# Editing a minibinder against a DUF2384 domain protein

The target is a DUF2384 domain-containing protein from an Acidiferrobacteraceae bacterium: MHYISVESCRSPEQLTRAVLQVSEMLGMYRAELARVLGLQCGDIGTLLNDKQYLKPDTEAWQQARSFIDFYQILYKRMDGKEPEICHWLRSDNADLKGVPLLLMVDDGQLPRVRQYLLKQTRSSQ

The starting design is an 81-residue minibinder: NPKMSKREERLLDIFIELLHDVSENGTPEERRAFVRRYLKEDPEVRAIAEKFPGQLLEKLKQDGMSPEQAAEAKADILRAL

The two are predicted to dock like this:
């Protein structure tokens, strides 16, 4: 599993490649990524085939940047360990009252899940 | 005018994504076997397909199937219900 910085994602192509790479590393379905980005499933296919890139000043652009930022926080918290990252995303979390991945995909709660990780990082000793 | 919940849409779209992948990489017989097995093993997805049959064709096309491919897949779903 690789570290990816949202700061290195300045062009449409760079951001598109990065979000697709994060999705693949996390073992996500195209349907799940589409919901995180506010896109339809077929749109993910066009991104994968290099037919289109994410466009600045769209919801999908902002969601992709936020999602990569969330990944950076989770990556650092789990010391880049893929089994721990993927397990955490899919395990019921008592503090969040749900499965983190599904909270982001079904309920649009990426900001809430991100904030939870930031609070945990600040309070951990 | 029933609407799919976000959960229902996700579960149906995942099934359609996997069905599309099987359709691209296999025979029609393999596609039909996949549909039968999936709907037998996932009662929730089966229930979603029964509840929203009028949305199946558009969901299949939205995933990127050709109109002909989507029609065949829809028929396989309905036959397996």
């Amino acid at each position: 599993m690789h570290y990816i910085s949202v700061e290195s994602c300045r062009s449409p192509e760079q951001l598109t490649r990065a979000v697709l790479q994060v999705s693949e590393m996390l073992g996500m379905y195209r349907a799940e990524l589409a919901r995180v980005l506010g896109l339809q499933c077929g749109d993910i296919g066009t991104l994968l085939n290099d037919k289109q890139y994410l466009k600045p000043d769209t919801e999908a652009w902002q969601q992709a940047r936020s999602f990569i930022d969330f990944y950076q926080i989770l990556y650092k918290r789990m010391d880049g360990k893929e089994p721990e990252i993927c397990h955490w995303l899919r395990s019921d979390n008592a503090d969040l009252k749900g499965v983190p991945l599904l909270l982001m995909v079904d309920d649009g709660q990426l900001p809430r899940v991100r904030q939870y990780l930031l609070k945990q990082t600040r309070s951990s000793q | 005018n029933p609407k799919m919940s976000k959960r229902e849409e996700r579960l149906l779209d995942i099934f359609i994504e996997l069905l599309h992948d099987v359709s691209e990489n296999g025979t029609p017989e393999e596609r039909r076997a996949f549909v039968r097995r999936y709907l037998k093993e996932d009662p929730e997805v089966r229930a979603i397909a029964e509840k929203f049959p009028g949305q199946l064709l558009e969901k299949l096309k939205q995933d990127g199937m050709s109109p002909e491919q989507a029609a065949e897949a829809k028929a396989d779903i309905l036959r397996a219900l």

The site on the target includes R30, A31, E32, R35, C41, G42, L102, V105 and D106 in helices, and Y29 and Q40 in loops. The binder meets it mostly with helix 1, while helix 4 lies near the target's R35 and G42. Every structure and binding outcome here is computed, not measured.

Edits always refer to binder residues. Each trial is compared with the running best, initially the starting design.

## Trial 1: E9L + R10Y + E17P

All three edits fall in helix 1. E9 grazes the target's R35, while R10 lies against R35, L102 and V105 and forms a salt bridge with D106. E17 rests against the target's Y29 and R30, pairs with R30's charge and hydrogen-bonds to the backbone of R30 and A31.

Computed binding drops sharply, and no reliable bound structure emerges. Lost salt bridges or a proline-distorted helix could be responsible, but the edits cannot be separated.

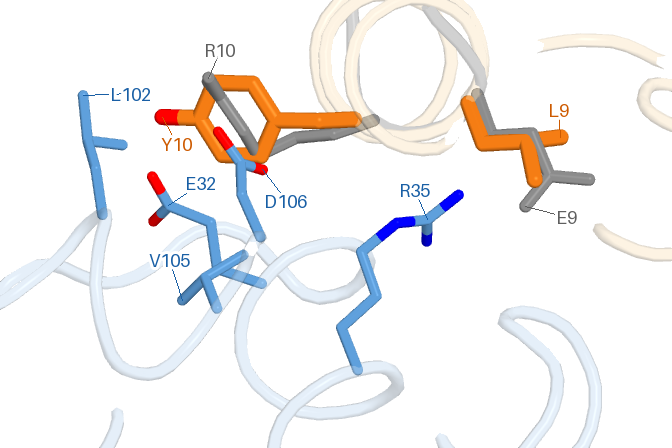
R10Y and E9L overlaid on the earlier pose near target E32, R35 and D106, with old side chains gray, new ones orange and target residues blue. Dashes in these pictures mark polar contacts in a single prediction; the description keeps to bonds found in a majority of the models.

## Trial 2: E17P

Proline alone replaces the glutamate that engages the target's Y29, R30 and A31.

This is a much poorer predicted binder, with no dependable pose. Proline cannot reproduce the carboxylate's hydrogen bonds, and it probably strains the helix too.

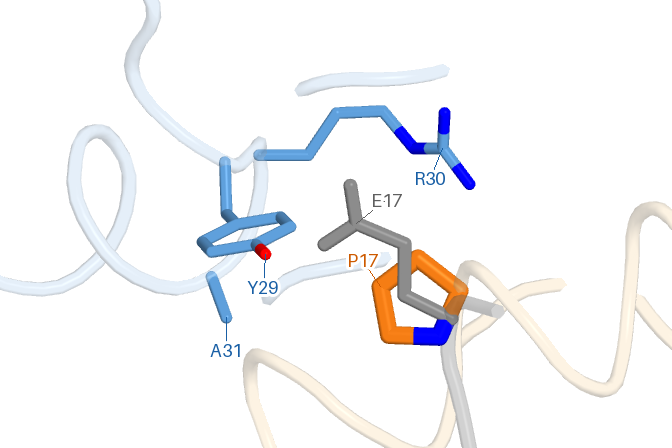
E17P overlaid on the earlier pose beside target Y29, R30 and A31.

## Trial 3: E9F + D13E + E17L

Hydrophobic residues replace E9, near the target's R35, and E17, at R30. The edit at D13 lengthens an acid that bridges to the target's R35 and touches C41.

The set is predicted to be very damaging, and the binder's placement becomes uncertain. Leucine cannot hydrogen-bond as E17 does, though the other edits may contribute.

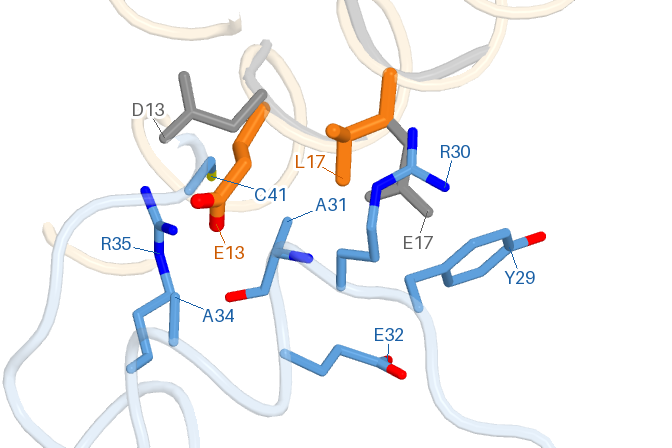
E17L and D13E overlaid on the earlier pose near target R30, A31, R35 and C41.

## Trial 4: E17Q

Glutamine keeps the size of E17 but removes the charge facing the target's R30.

Computed binding falls steeply, without a trustworthy pose. Since the shape hardly changes, the carboxylate itself seems to matter, through its charge or its ability to accept hydrogen bonds on both oxygens.

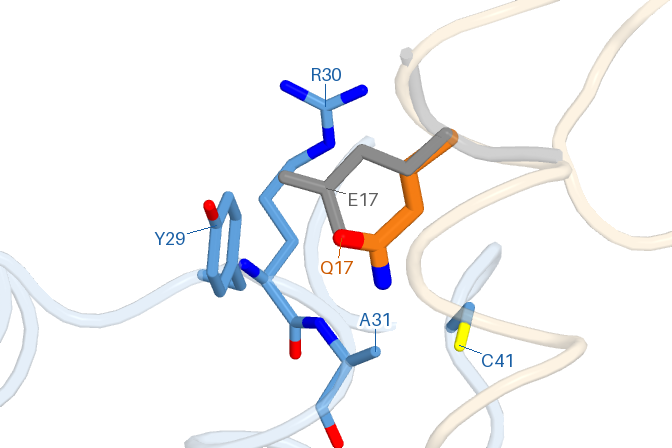
E17Q overlaid on the earlier pose near target Y29, R30, A31 and C41.

## Trial 5: D21N + Q62R + D63R

D21, in helix 1, forms a salt bridge with the target's R30. In helix 4, Q62 makes a backbone-to-backbone hydrogen bond with the target's G42, and D63 brushes C41 and G42.

The combination is expected to hurt badly and yields no credible complex. Removing acids and adding arginines plausibly clashes with a site that already carries R30 and R35.

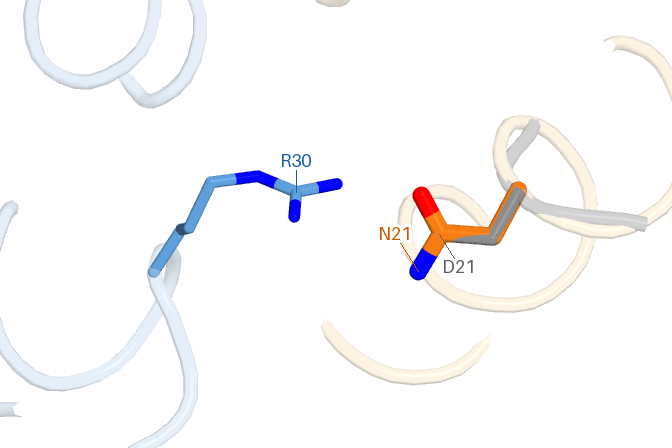
D21N overlaid on the earlier pose beside target R30.

## Trial 6: E17G

Glycine removes the side chain that reaches the target's Y29, R30 and A31.

The variant is a far poorer predicted binder and cannot be placed reliably. Like proline and glutamine, glycine lacks the carboxylate, and it may also loosen the helix.

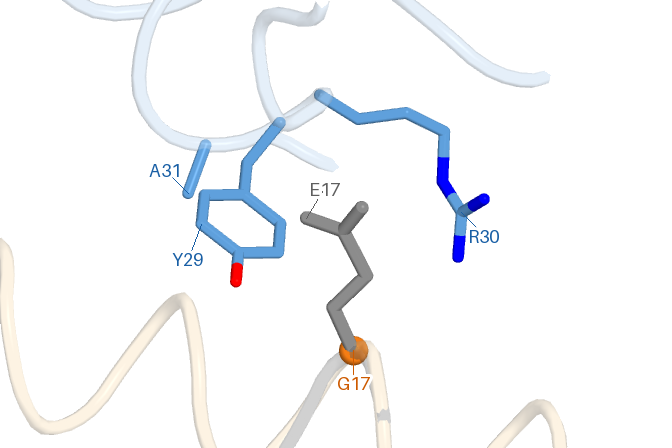
E17G overlaid on the earlier pose beside target Y29, R30 and A31.

## Trial 7: R7A

R7, in helix 1, makes only glancing contact with the target's D106.

Alanine here is predicted to be highly damaging, leaving the pose unresolved. So light a contact does not explain the loss, although longer-range attraction to D106 may play a part.

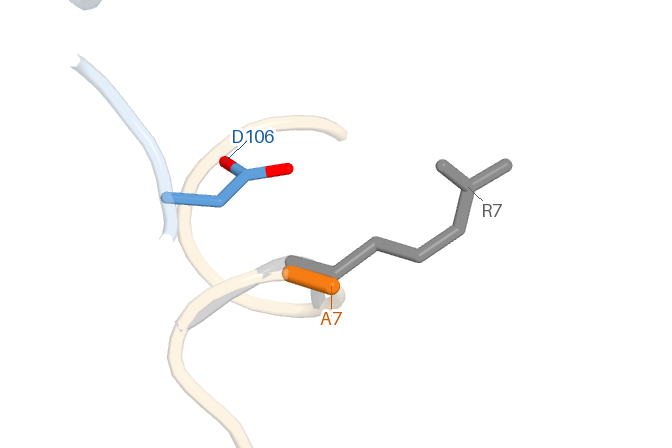
R7A overlaid on the earlier pose near target D106.

## Trial 8: Q62W

A bulky tryptophan replaces Q62, whose backbone hydrogen-bonds to the target's G42.

Computed binding goes down a long way. W62 only skims the target's C41 and G42, the hydrogen bond disappears, and binder K6 loses contact with the target's D106. The large ring may shift the binder's seating.

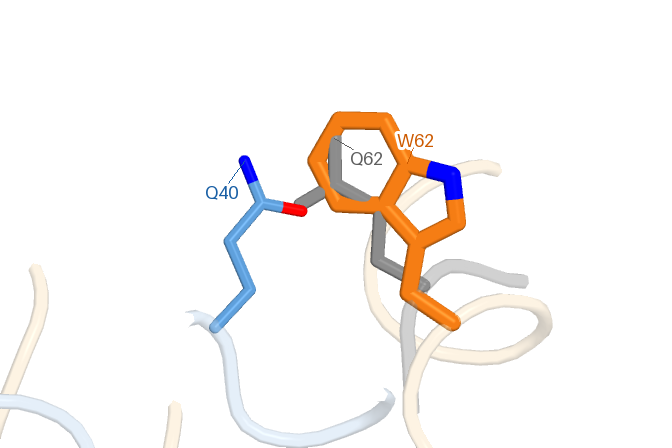
Q62W beside target Q40.

## Trial 9: E9R + R10K + E17R

The charges of E9, near the target's R35, and E17, at R30, are reversed. R10 becomes a shorter base where it meets the target's R35, L102, V105 and D106.

These edits are expected to hurt greatly, and no convincing pose remains. Repulsion between arginines is a likely cause, so R10K cannot be judged separately.

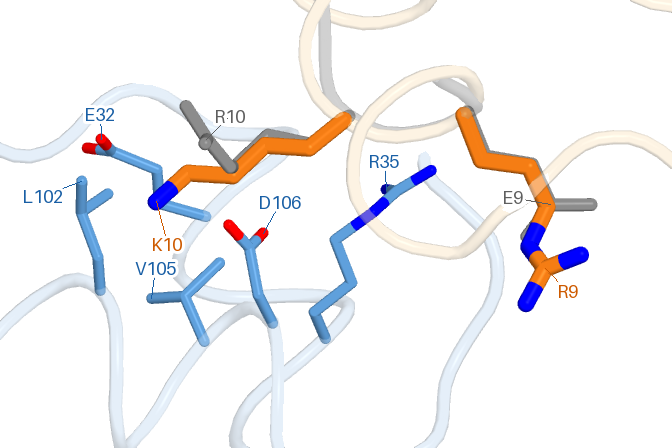
R10K and E9R overlaid on the earlier pose near target E32, R35 and D106.

## Trial 10: R7N + E17L + D21E

R7 sits at the edge of the target's D106, while E17 and D21 both pair with the target's R30.

The result is a much poorer predicted binder whose position is unsettled. Losing E17 or R7 might be enough, so little is learned about a longer acid at 21.

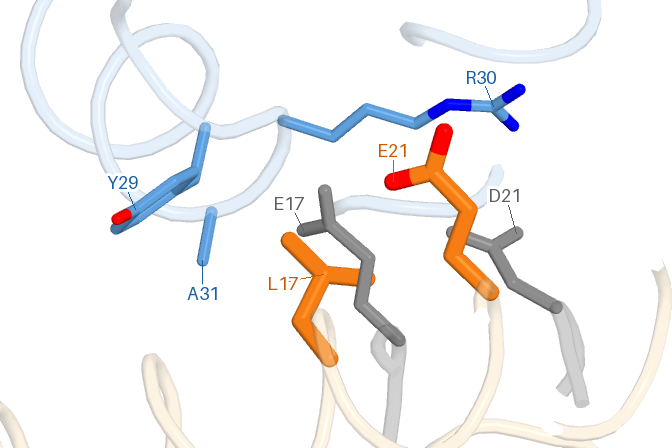
E17L and D21E near target Y29, R30 and A31.

## Trial 11: K59R

K59, in helix 4, holds a positive charge close to the target's positive R35.

Computed binding goes up, and K59R enters the running best. R59 still sits near that like charge, so the contacts offer no clear explanation. Arginine's more diffuse charge may be easier to accommodate there.

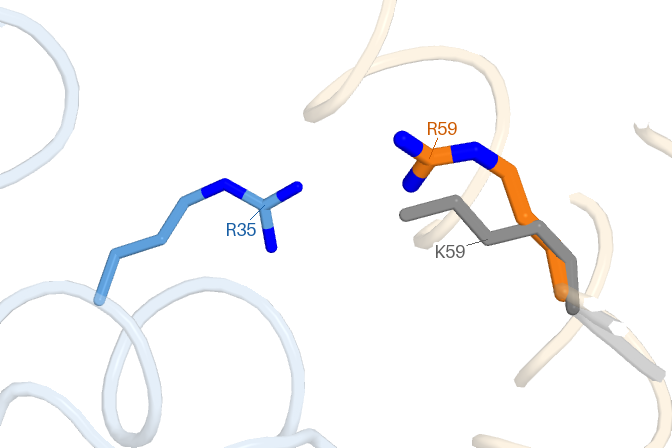
K59R beside target R35.

## Trial 12: D13W

D13 lies against the target's R35 and C41 and forms a salt bridge with R35.

Tryptophan is predicted to be severely damaging, with no secure pose. It removes the charge pair and probably crowds a space suited to a small acid.

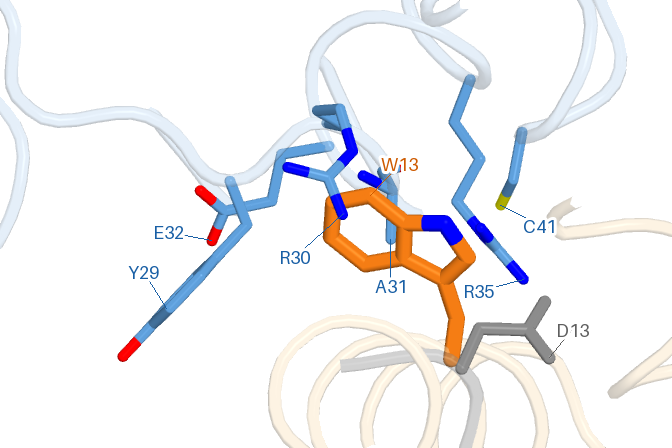
D13W overlaid on the earlier pose near target E32, R35 and C41.

## Trial 13: T27S

T27 lies in a binder loop and has no lasting contact with the target.

The edit is expected to help and is carried forward. S27 also stays clear of the target, but binder E17 gains a hydrogen bond from its own backbone to the target's R30. A small adjustment of helix 1 could be the link.

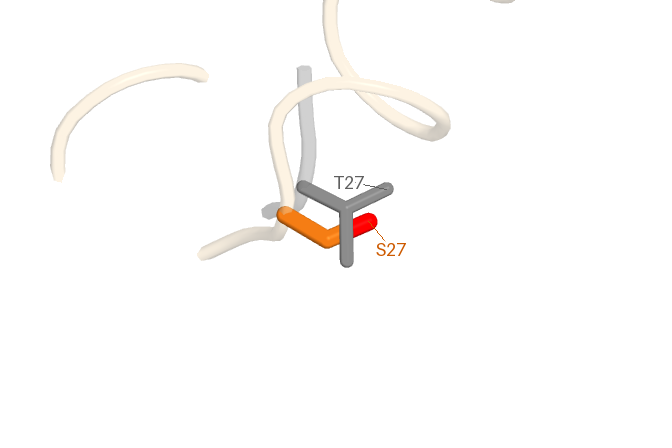
T27S, with no target residue close enough to be drawn.

## Trial 14: L18Q + N25Q + D42N

L18, in helix 1, rests against the target's Y29. Binder N25, in the same helix, and binder D42, in a loop, make no persistent target contact.

This is a better predicted binder, and all three edits join the running best. Q18 only brushes Y29, while Q25 and N42 remain out of contact. Binder E17 loses its salt bridge with the target's R30 but keeps its hydrogen bonds, suggesting that those matter more. The contacts do not explain the gain, and no single edit can be credited.

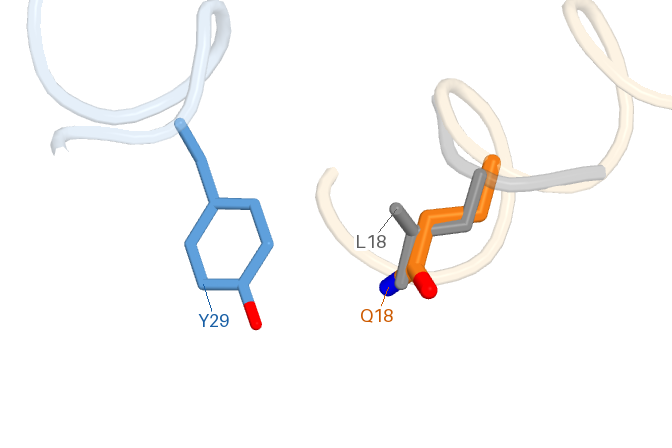
L18Q beside target Y29.

## Trial 15: K6L

K6, near the start of helix 1, lies against the target's D106.

Computed binding falls heavily, and the pose is no longer dependable. A hydrophobic leucine probably suits this acidic neighbor less well than a flexible, positive lysine does.

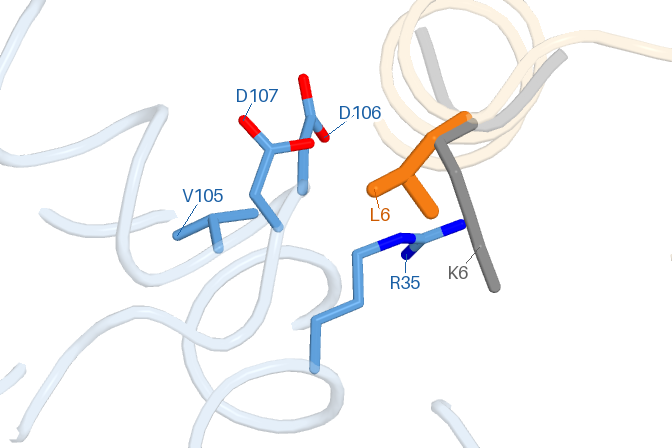
K6L overlaid on the earlier pose near target V105, D106 and D107.

## Trial 16: K6E + I14Y + E17H

K6 meets the target's D106, and I14 sits against the target's Y29. E17 touches Y29 and hydrogen-bonds to the target's R30 and A31.

Together the edits are predicted to be very damaging, with no reliable complex. An acid facing D106, extra bulk at Y29 and the missing carboxylate at 17 could each contribute.

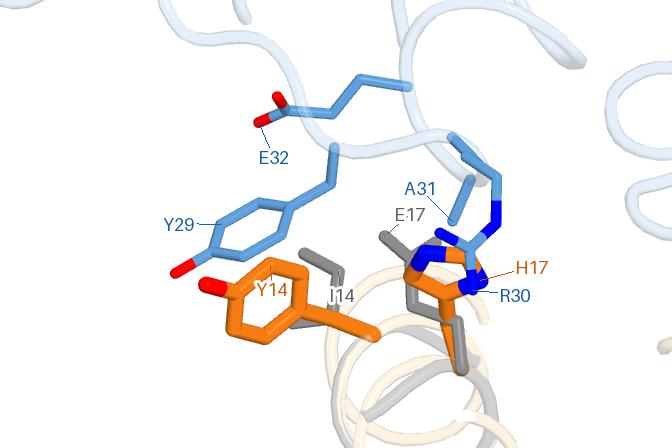
I14Y and E17H overlaid on the earlier pose near target Y29, R30, A31 and E32.

## Trial 17: D21Q

A longer, neutral amide replaces the aspartate paired with the target's R30.

The edit is expected to hurt considerably. Q21 has no steady target contact. Binder E17 and D63 now form salt bridges with R30, and Q18 settles against the target's Y29. However, E17's own backbone loses its bond to R30, and binder D13 sits less closely against the target's R35. The new pairings apparently cannot make up for the arrangement that D21 supports.

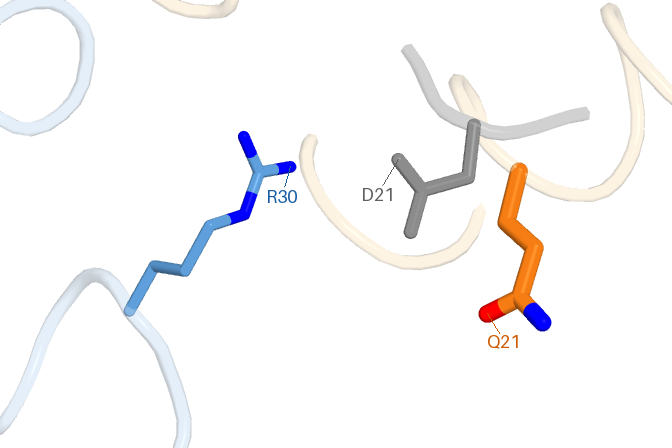
D21Q beside target R30.

## What this target wants from a binder

The overall best is the design from trial 14, carrying L18Q + N25Q + T27S + D42N + K59R: NPKMSKREERLLDIFIEQLHDVSEQGSPEERRAFVRRYLKENPEVRAIAEKFPGQLLERLKQDGMSPEQAAEAKADILRAL

It is a far better predicted binder than the start, and its interface is modelled with confidence.

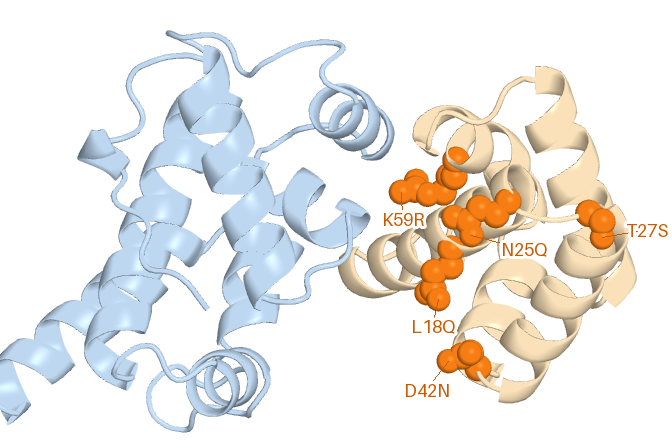
The final complex, with the target pale blue, the binder pale orange and side chains that differ from the start as orange spheres.

The predictions favor keeping the charge pattern along binder helix 1. The acids are D13 for the target's R35, E17 for the backbone of R30 and A31, and D21 for the R30 side chain. Bases at 6, 7 and 10 suit the region around the target's D106, while I14 supplies hydrophobic contact with Y29. The evidence for R10 and I14 is weaker, since neither is edited alone.

In helix 4, the predictions favor arginine over lysine at 59, and glutamine over tryptophan at 62, where the backbone meets the target's G42. They argue against neutralizing the acids at 13, 17 and 21, stripping the charge from 6 or 7, and placing bulky rings at 13 or 62. The predicted gains come from modest edits beside or away from the main contacts, with those charged residues left in place.